# A nanobody interface on a cupin type-2 domain-containing protein

The surface that this nanobody covered on its target, a cupin type-2 domain-containing protein from Alphaproteobacteria, was chemically mixed. It included a helix bearing a tryptophan, strands presenting phenylalanines and glutamates, and a pair of histidines. All structures and binding effects described here were computed, and none was measured in an experiment.

Target sequence: MAEKPTEATGLFDTYFQLRADGAAIPMAVTPSFWAELGTEALPFAGWLVSSFDMQPGTTHWECHPKGDELVVVLSGGIEVEFEGRTLSVAAGQTGFIPRGLWHRIVTREPSRTLFLTAGEGTEHRG

Starting nanobody sequence: QVQLVETGGGLVQPGGSLRLSCTASGFTSYISLMTWYRQAPGKQRELVAVILLHRLAENYTDSVRGRFTISRDNTKNMVYLQMNSLKPEDTAVYYCNVNKDKSWGQGTQVTVSS

Structure prediction before any mutation:
Amino acid sequence: MAEKPTEATGLFDTYFQLRADGAAIPMAVTPSFWAELGTEALPFAGWLVSSFDMQPGTTHWECHPKGDELVVVLSGGIEVEFEGRTLSVAAGQTGFIPRGLWHRIVTREPSRTLFLTAGEGTEHRG
Amino acid sequence: QVQLVETGGGLVQPGGSLRLSCTASGFTSYISLMTWYRQAPGKQRELVAVILLHRLAENYTDSVRGRFTISRDNTKNMVYLQMNSLKPEDTAVYYCNVNKDKSWGQGTQVTVSS
Repeated sequence: MAEKPTEATGLFDTYFQLRADGAAIPMAVTPSFWAELGTEALPFAGWLVSSFDMQPGTTHWECHPKGDELVVVLSGGIEVEFEGRTLSVAAGQTGFIPRGLWHRIVTREPSRTLFLTAGEGTEHRG
Repeated sequence: QVQLVETGGGLVQPGGSLRLSCTASGFTSYISLMTWYRQAPGKQRELVAVILLHRLAENYTDSVRGRFTISRDNTKNMVYLQMNSLKPEDTAVYYCNVNKDKSWGQGTQVTVSS
């Protein structure tokens, strides 16, 4: 079990998983983090707290059928495009992404974001 | 099963450049994570670069940061690794992987020699 931090952590150096029992478990963001997440090397359950410096571009469509997602914009701005509507999220705002809704992220300017993602069963389409 | 074909390796002098390609086929689910690994003789396979497609985010092992760039062709299931300023320590067989699949391709040999 990873030790609880006793000093502030950098958003891009440490992610957290939030377990159903209320535990917040720190995870070092190494180059191999995404390759290891959810494997024996880095077990994962619950919600993932992750951060990204997002460049202009459009992600592929995805859906989280078993859990909601929040996106917080720390700087810049993004659009969360759903089927039939678009949600603009400016700096200082939180976008709510309901479970079961197909969406993609449209970034038009460099943006710093924080995601809280209930993490199992994510589906993608092109 | 996922089939991975790596191409673009070769012999190059220090300071040179190569562009590796990875073609993924035979998958039954959408690819969301693509990685490049390398394995030098006598060493364990190590991660070189990763791209997380649903965030358009990338990361690199420290020894290649600033020299290598991972990218994707959105119109095809292809990923690239642009390798600049190559050094002898970059000599290895390079492999791509998708969605942490247990399948591996044959890899492509990169040799950096003066």

Numbering is sequential along each chain and follows no antibody scheme. The binder's CDR1 reached target H60, H124 and W34, its CDR2 lay across target F52, F115, E62 and E69, and its CDR3 met the helix. Each mutant was built on, and compared with, the baseline, meaning the best design up to that point. All changes were in the binder.

## Around the target helix

K100T shortened a CDR3 lysine that lay against target A35 and hydrogen-bonded to the backbone of W34 and L37. Per the model, binding moved downward, and the lysine stayed. Threonine still touched A35 but made neither hydrogen bond, probably because it lacked the reach.

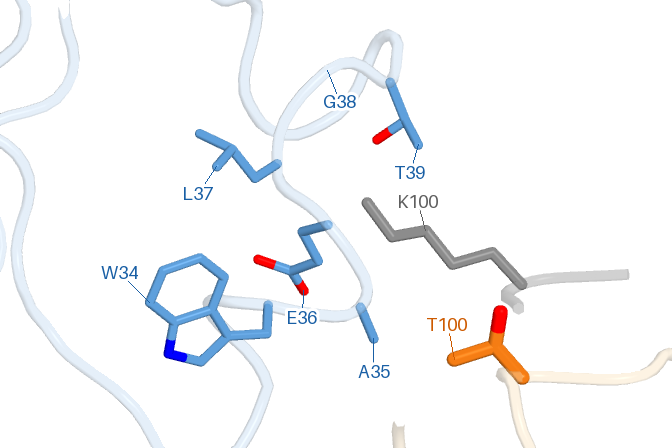
K100T beside target W34, A35 and L37, with the old side chain in gray, the new one in orange and target residues in blue. In every panel, a dashed line is a polar contact in that particular model; the discussion ignores those that don't recur across predictions.

N59L replaced a CDR2 asparagine resting on target P31. For this binder, the change was predicted to hinder binding and was dropped. Leucine left P31 and only grazed target T30 and W34, suggesting that its added hydrophobic surface found little to cover.

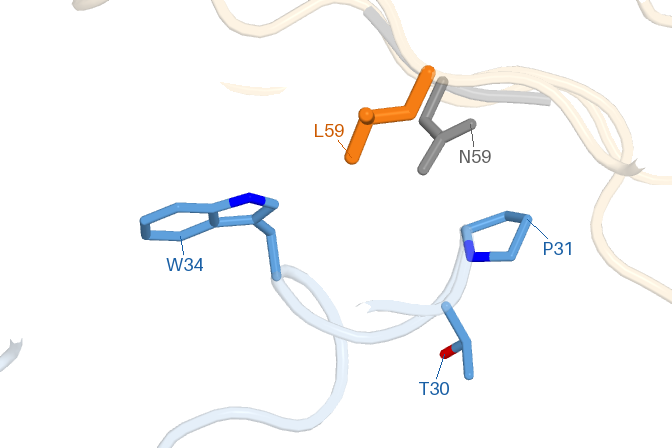
N59L near target T30, P31 and W34.

## The aromatic and acidic face

L52M/R55L altered two CDR2 residues: L52 touched target W34 and F52, while R55 lay on target F52 and F115 and formed salt bridges with E62 and E69. Engineered into the baseline, the pair loosened modelled binding and was discarded. Methionine kept only W34, and the new leucine met W34 and F52 but could not pair with the glutamates. Lost charge pairing was a plausible cause, although the changes were not separated.

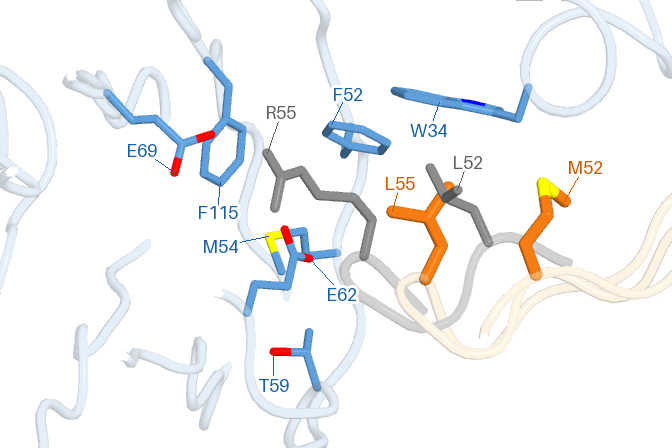
L52M/R55L among target W34, F52, E62, E69 and F115.

## The histidine patch

Y30D/A57V changed a CDR1 tyrosine that hydrogen-bonded to target H60 and covered H60, H124, R125 and G126, along with a CDR2 alanine on target F52. Predicted binding strength seemed level with the baseline, which was retained. Aspartate merely brushed R125 and G126, while valine stayed on F52. The contacts did not explain why so much could be lost without a net cost.

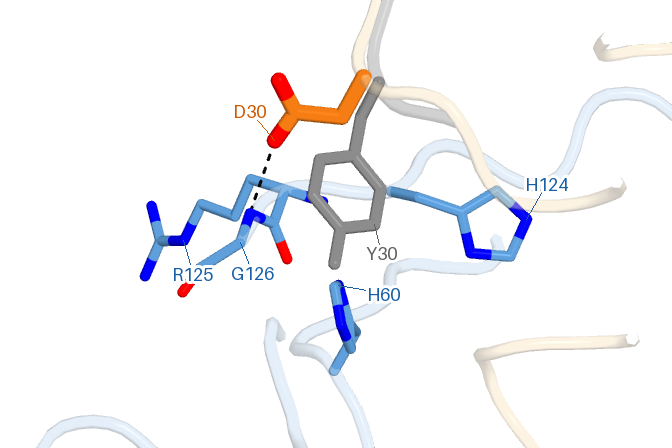
Y30D beside target H60, H124, R125 and G126.

Y30P replaced the same tyrosine on its own. Its computed affinity came out behind the baseline, so Y30 remained. Proline touched target H60, H124 and R125 but lost G126 and the hydrogen bond. Reduced coverage or a more constrained backbone may have contributed.

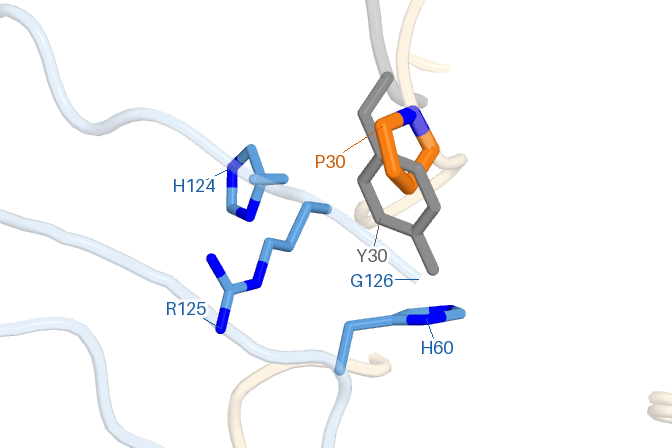
Y30P beside target H60, H124, R125 and G126.

S32Y enlarged a CDR1 serine in contact with target H124. Per the model, binding moved upward, and this mutant became the baseline. Tyrosine also lay against H124, and binder H54 gained contact with target H60, although binder Y30 and R72 lost their hydrogen bonds to it. An aromatic ring probably covered H124 more fully than serine could.

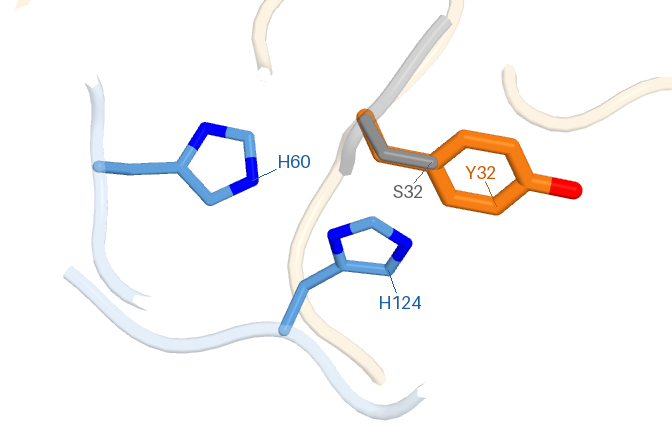
S32Y next to target H60 and H124.

## Target W34, F52 and their surroundings

L33V/L52H changed a CDR1 leucine and a CDR2 leucine, both resting on target W34. The pair was predicted to hinder binding severely and was rejected. Both new residues still touched W34 and binder R55 gained a hydrogen bond to target T117, but binder H54 lost target H60 and H124. A smaller valine and a polar histidine may have made a poorer hydrophobic seat for the tryptophan.

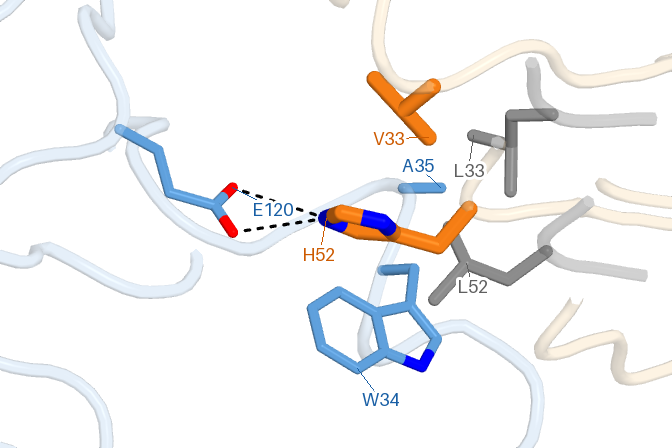
L33V/L52H near target W34 and A35.

L56F/A57Y put aromatic rings in CDR2, where leucine had touched target T59 and alanine target F52. Engineered into the baseline, the changes tightened predicted binding and were carried forward. Phenylalanine lay along target G57, T58 and T59, tyrosine spanned target W34 and F52, and binder L53 reached target H60. Broader packing was the likely reason, though this mutant could not apportion the credit.

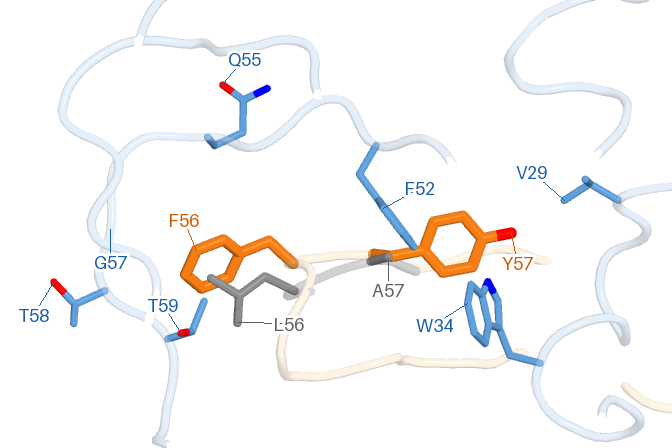
L56F/A57Y with target W34, F52, G57, T58 and T59.

Y32F/L52V removed the hydroxyl from the tyrosine on target H124 and shortened the leucine on target W34 and F52. Modelled binding strength seemed lower than for the baseline, and neither change was kept. Phenylalanine stayed on H124, whereas valine reached only W34. Losing F52 offered one explanation, but the hydroxyl may also have mattered.

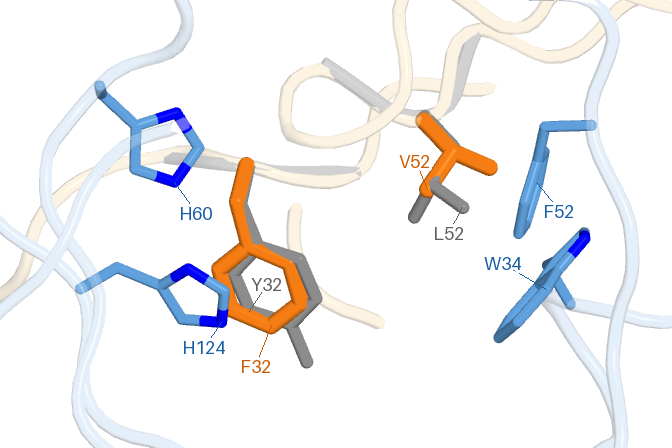
Y32F/L52V with target W34, F52, H60 and H124.

## The histidines, the helix and the strand at E62

Y32R/K100R placed arginines where tyrosine had met target H124 and where lysine had touched target A35 and bonded to the backbone of L37. Predicted affinity came out far behind, leaving the baseline unchanged. Binder R32 still touched H124, and R100 hydrogen-bonded to the backbone of A35 and L37. These contacts did not account for the large drop, though a positive charge may have suited the histidine patch less than a ring did.

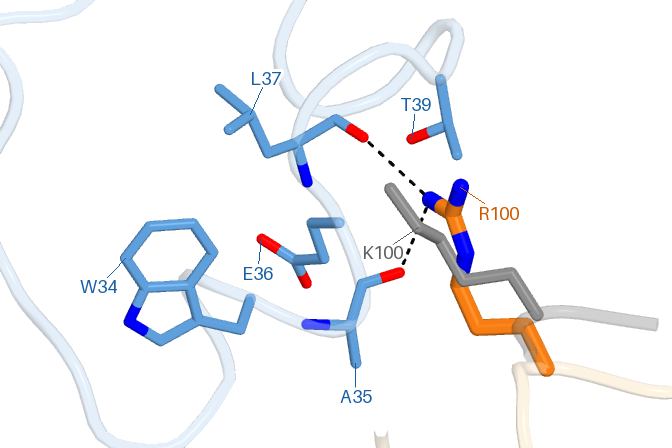
K100R beside target W34, A35 and L37.

Y30P/H54S replaced the tyrosine covering target H60, H124, R125 and G126, and a CDR2 histidine touching target H60, E62 and H124. Per the model, binding moved neither up nor down, and the baseline stood. Proline kept H124 and R125, while serine hydrogen-bonded to E62. Since Y30P alone had been unfavorable, serine may have offset its cost, although the baseline had changed in between.

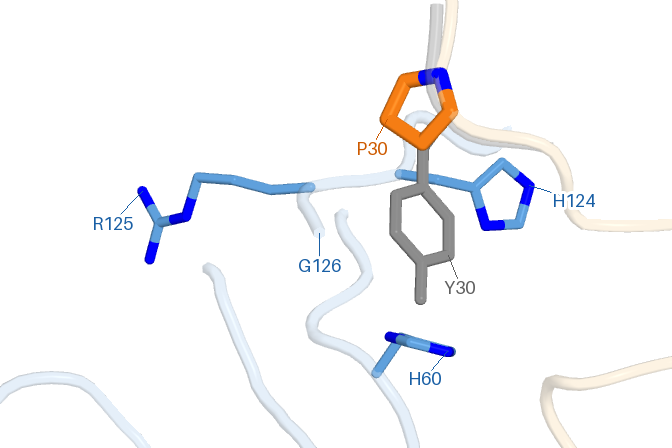
Y30P near target H60, H124, R125 and G126.

H54S/F56G combined the same histidine replacement with removal of the ring lying on target G57, T58 and T59. For this binder, the pair was predicted to help binding, and it became the baseline. Serine touched only target E62, glycine made no lasting contact, and binder L53 left target H60. Contacts alone did not explain the gain; the smaller residues may have relieved crowding or let CDR2 bend more comfortably.

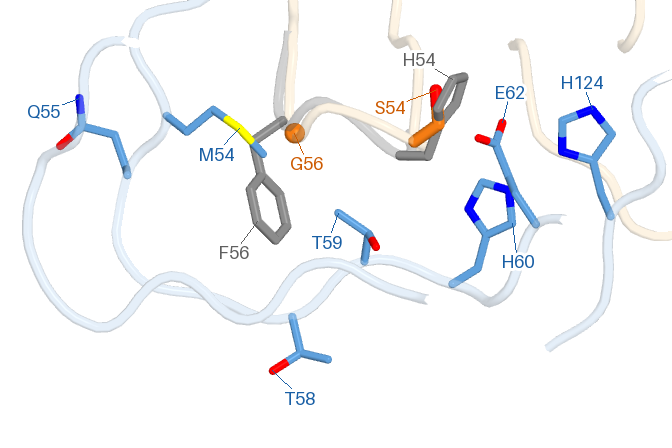
H54S/F56G with target T58, T59, H60, E62 and H124.

## The leucines on target W34

L33I shifted the branch point of the CDR1 side chain resting on target W34. Engineered into the baseline, it preserved predicted binding and was not adopted. Isoleucine kept the contact, apparently supplying an equivalent hydrophobic surface.

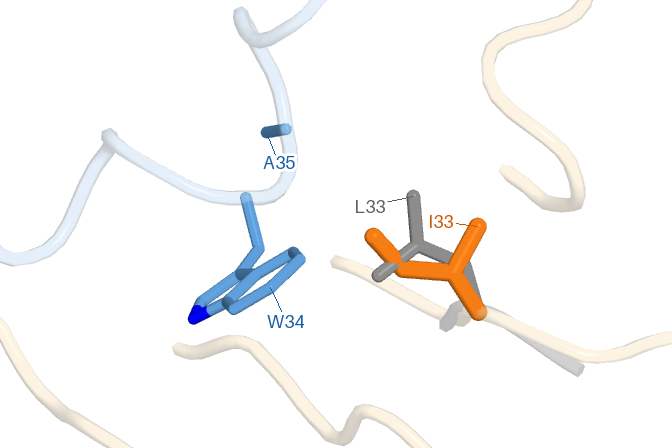
L33I beside target W34 and A35.

L52I made the same exchange in CDR2, where leucine touched both target W34 and F52. Computed binding strength seemed lower than for the baseline, so leucine stayed. Isoleucine met W34 but not F52, as had methionine, histidine and valine. Because this change came alone and preserved size, it suggested that leucine's shape mattered here.

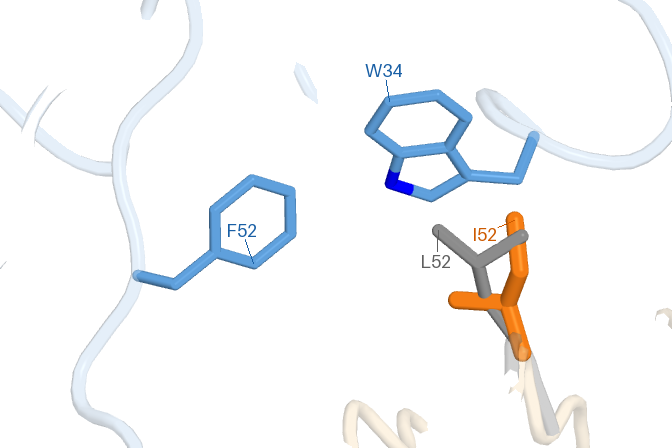
L52I beside target W34 and F52.

## Charged positions in CDR3 and CDR2

D101E lengthened a CDR3 aspartate that had no persistent contact with the target. Its predicted affinity came out even with the baseline, which was kept. Glutamate found no partner either, consistent with a position outside the interface.

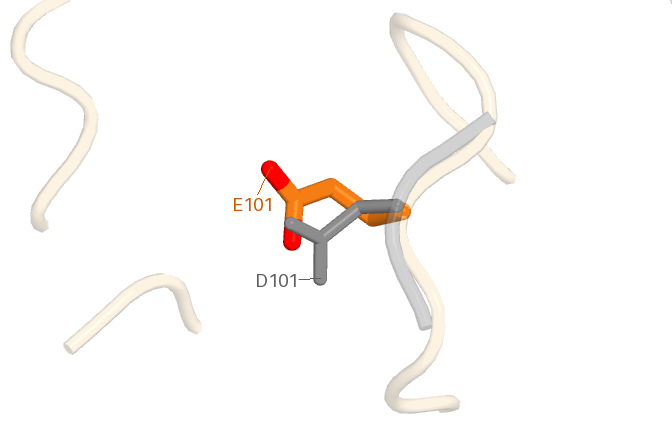
D101E in the binder, with no target residue near enough to be drawn.

R55F replaced the arginine that lay on target F52 and F115 and paired with E62 and E69. Per the model, binding moved downward, and arginine was retained. Phenylalanine touched target F52, M54 and F115, but the salt bridges vanished and binder S54 lost E62. As with the earlier leucine, hydrophobic contact seemed unable to stand in for charge pairing.

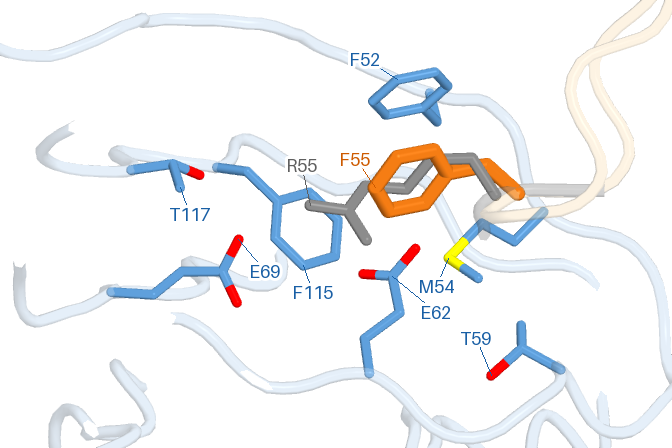
R55F among target F52, M54, E62, E69 and F115.

## The tyrosines of CDR1 and CDR2

Y32L/L52I changed the tyrosine on target H124 and the leucine on target W34 and F52. The pair was predicted to hinder binding greatly and was discarded. Binder L32 left H124 and only skimmed target E62, I52 again missed F52, and target H60 traded binder Y30 for R72. The drop exceeded that for L52I alone, pointing to an added cost from losing the tyrosine.

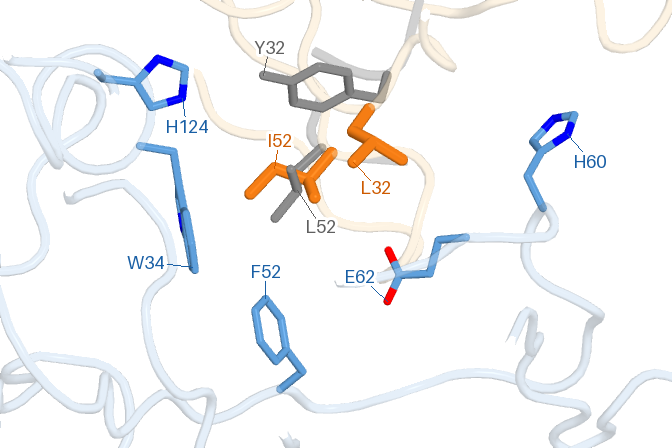
Y32L/L52I with target W34, F52, H60, E62 and H124.

Y30W/Y57K exchanged the tyrosine covering target H60, H124, R125 and G126 and the one spanning target W34 and F52. Expected binding strength seemed lower than for the baseline, and both tyrosines stayed. Tryptophan kept the same partners, while lysine held only F52. Losing ring contact with W34 was a plausible, though not isolated, cause, and new contacts elsewhere with target M54 and T30 did not make up the difference.

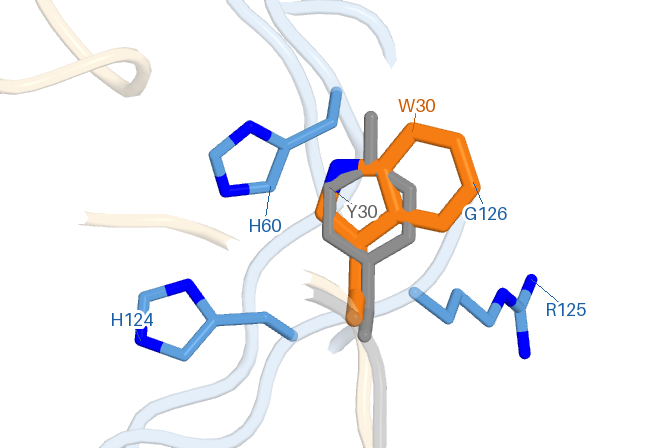
Y30W beside target H60, H124, R125 and G126.

Y30T/Y32L removed both CDR1 rings, the first from target H60, H124, R125 and G126 and the second from H124. Modelled affinity came out far behind the baseline, which stood. Threonine touched both histidines and bonded to the backbone of R125, and leucine touched H124, while binder S54 lost target E62. Every mutant that replaced Y32 with a non-aromatic residue had fallen steeply, suggesting that the ring mattered, although each carried a second change.

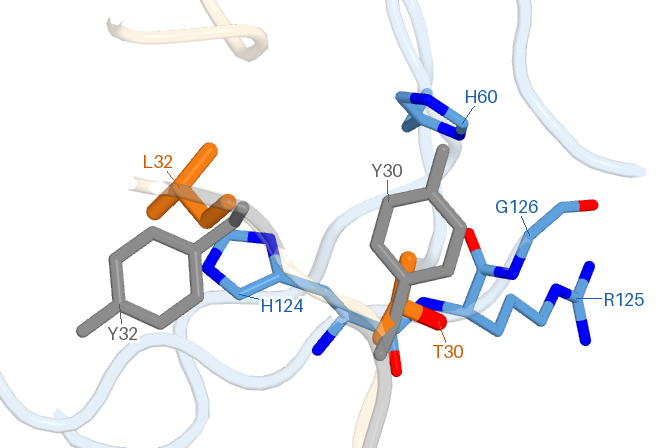
Y30T/Y32L beside target H60, H124, R125 and G126.

## The whole interface

The best design carried S32Y/H54S/L56G/A57Y. It was predicted to bind far better than the starting nanobody, and its interface was modelled with confidence.

Final nanobody sequence: QVQLVETGGGLVQPGGSLRLSCTASGFTSYIYLMTWYRQAPGKQRELVAVILLSRGYENYTDSVRGRFTISRDNTKNMVYLQMNSLKPEDTAVYYCNVNKDKSWGQGTQVTVSS

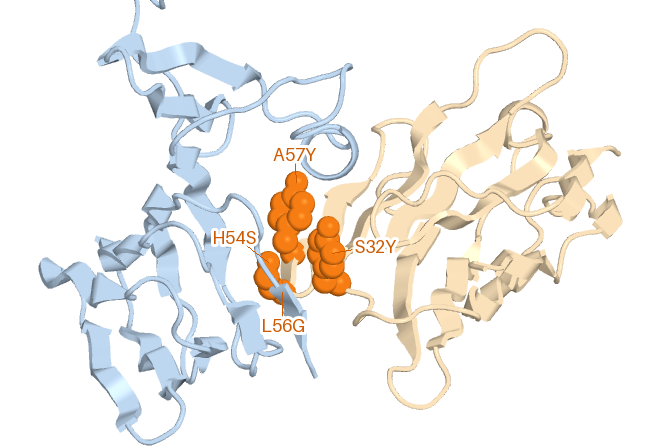
The final complex, with the target in pale blue, the binder in pale orange and side chains that differ from the start as orange spheres.

The predictions favored a binder that covered the target's rings while satisfying its glutamates. That meant an aromatic residue, preferably tyrosine, at binder position 32 against target H124; leucine at 52 and tyrosine at 57 across target W34 and F52; and arginine at 55 for target E62 and E69. Around the helix, they favored a long hydrogen-bond donor, lysine, at binder position 100, asparagine at 59, and either leucine or isoleucine at 33. Small residues were preferred at 54 and 56, taken together. Tyrosine remained the safest choice at 30, although some paired changes tolerated its loss.

The predictions argued against neutral hydrophobic residues at binder position 55, reshaping the leucine at 52, non-aromatic residues at 32, leucine at 59 and a short side chain at 100. More contact was not always better, as bulk appeared most useful where it met the target's aromatic side chains.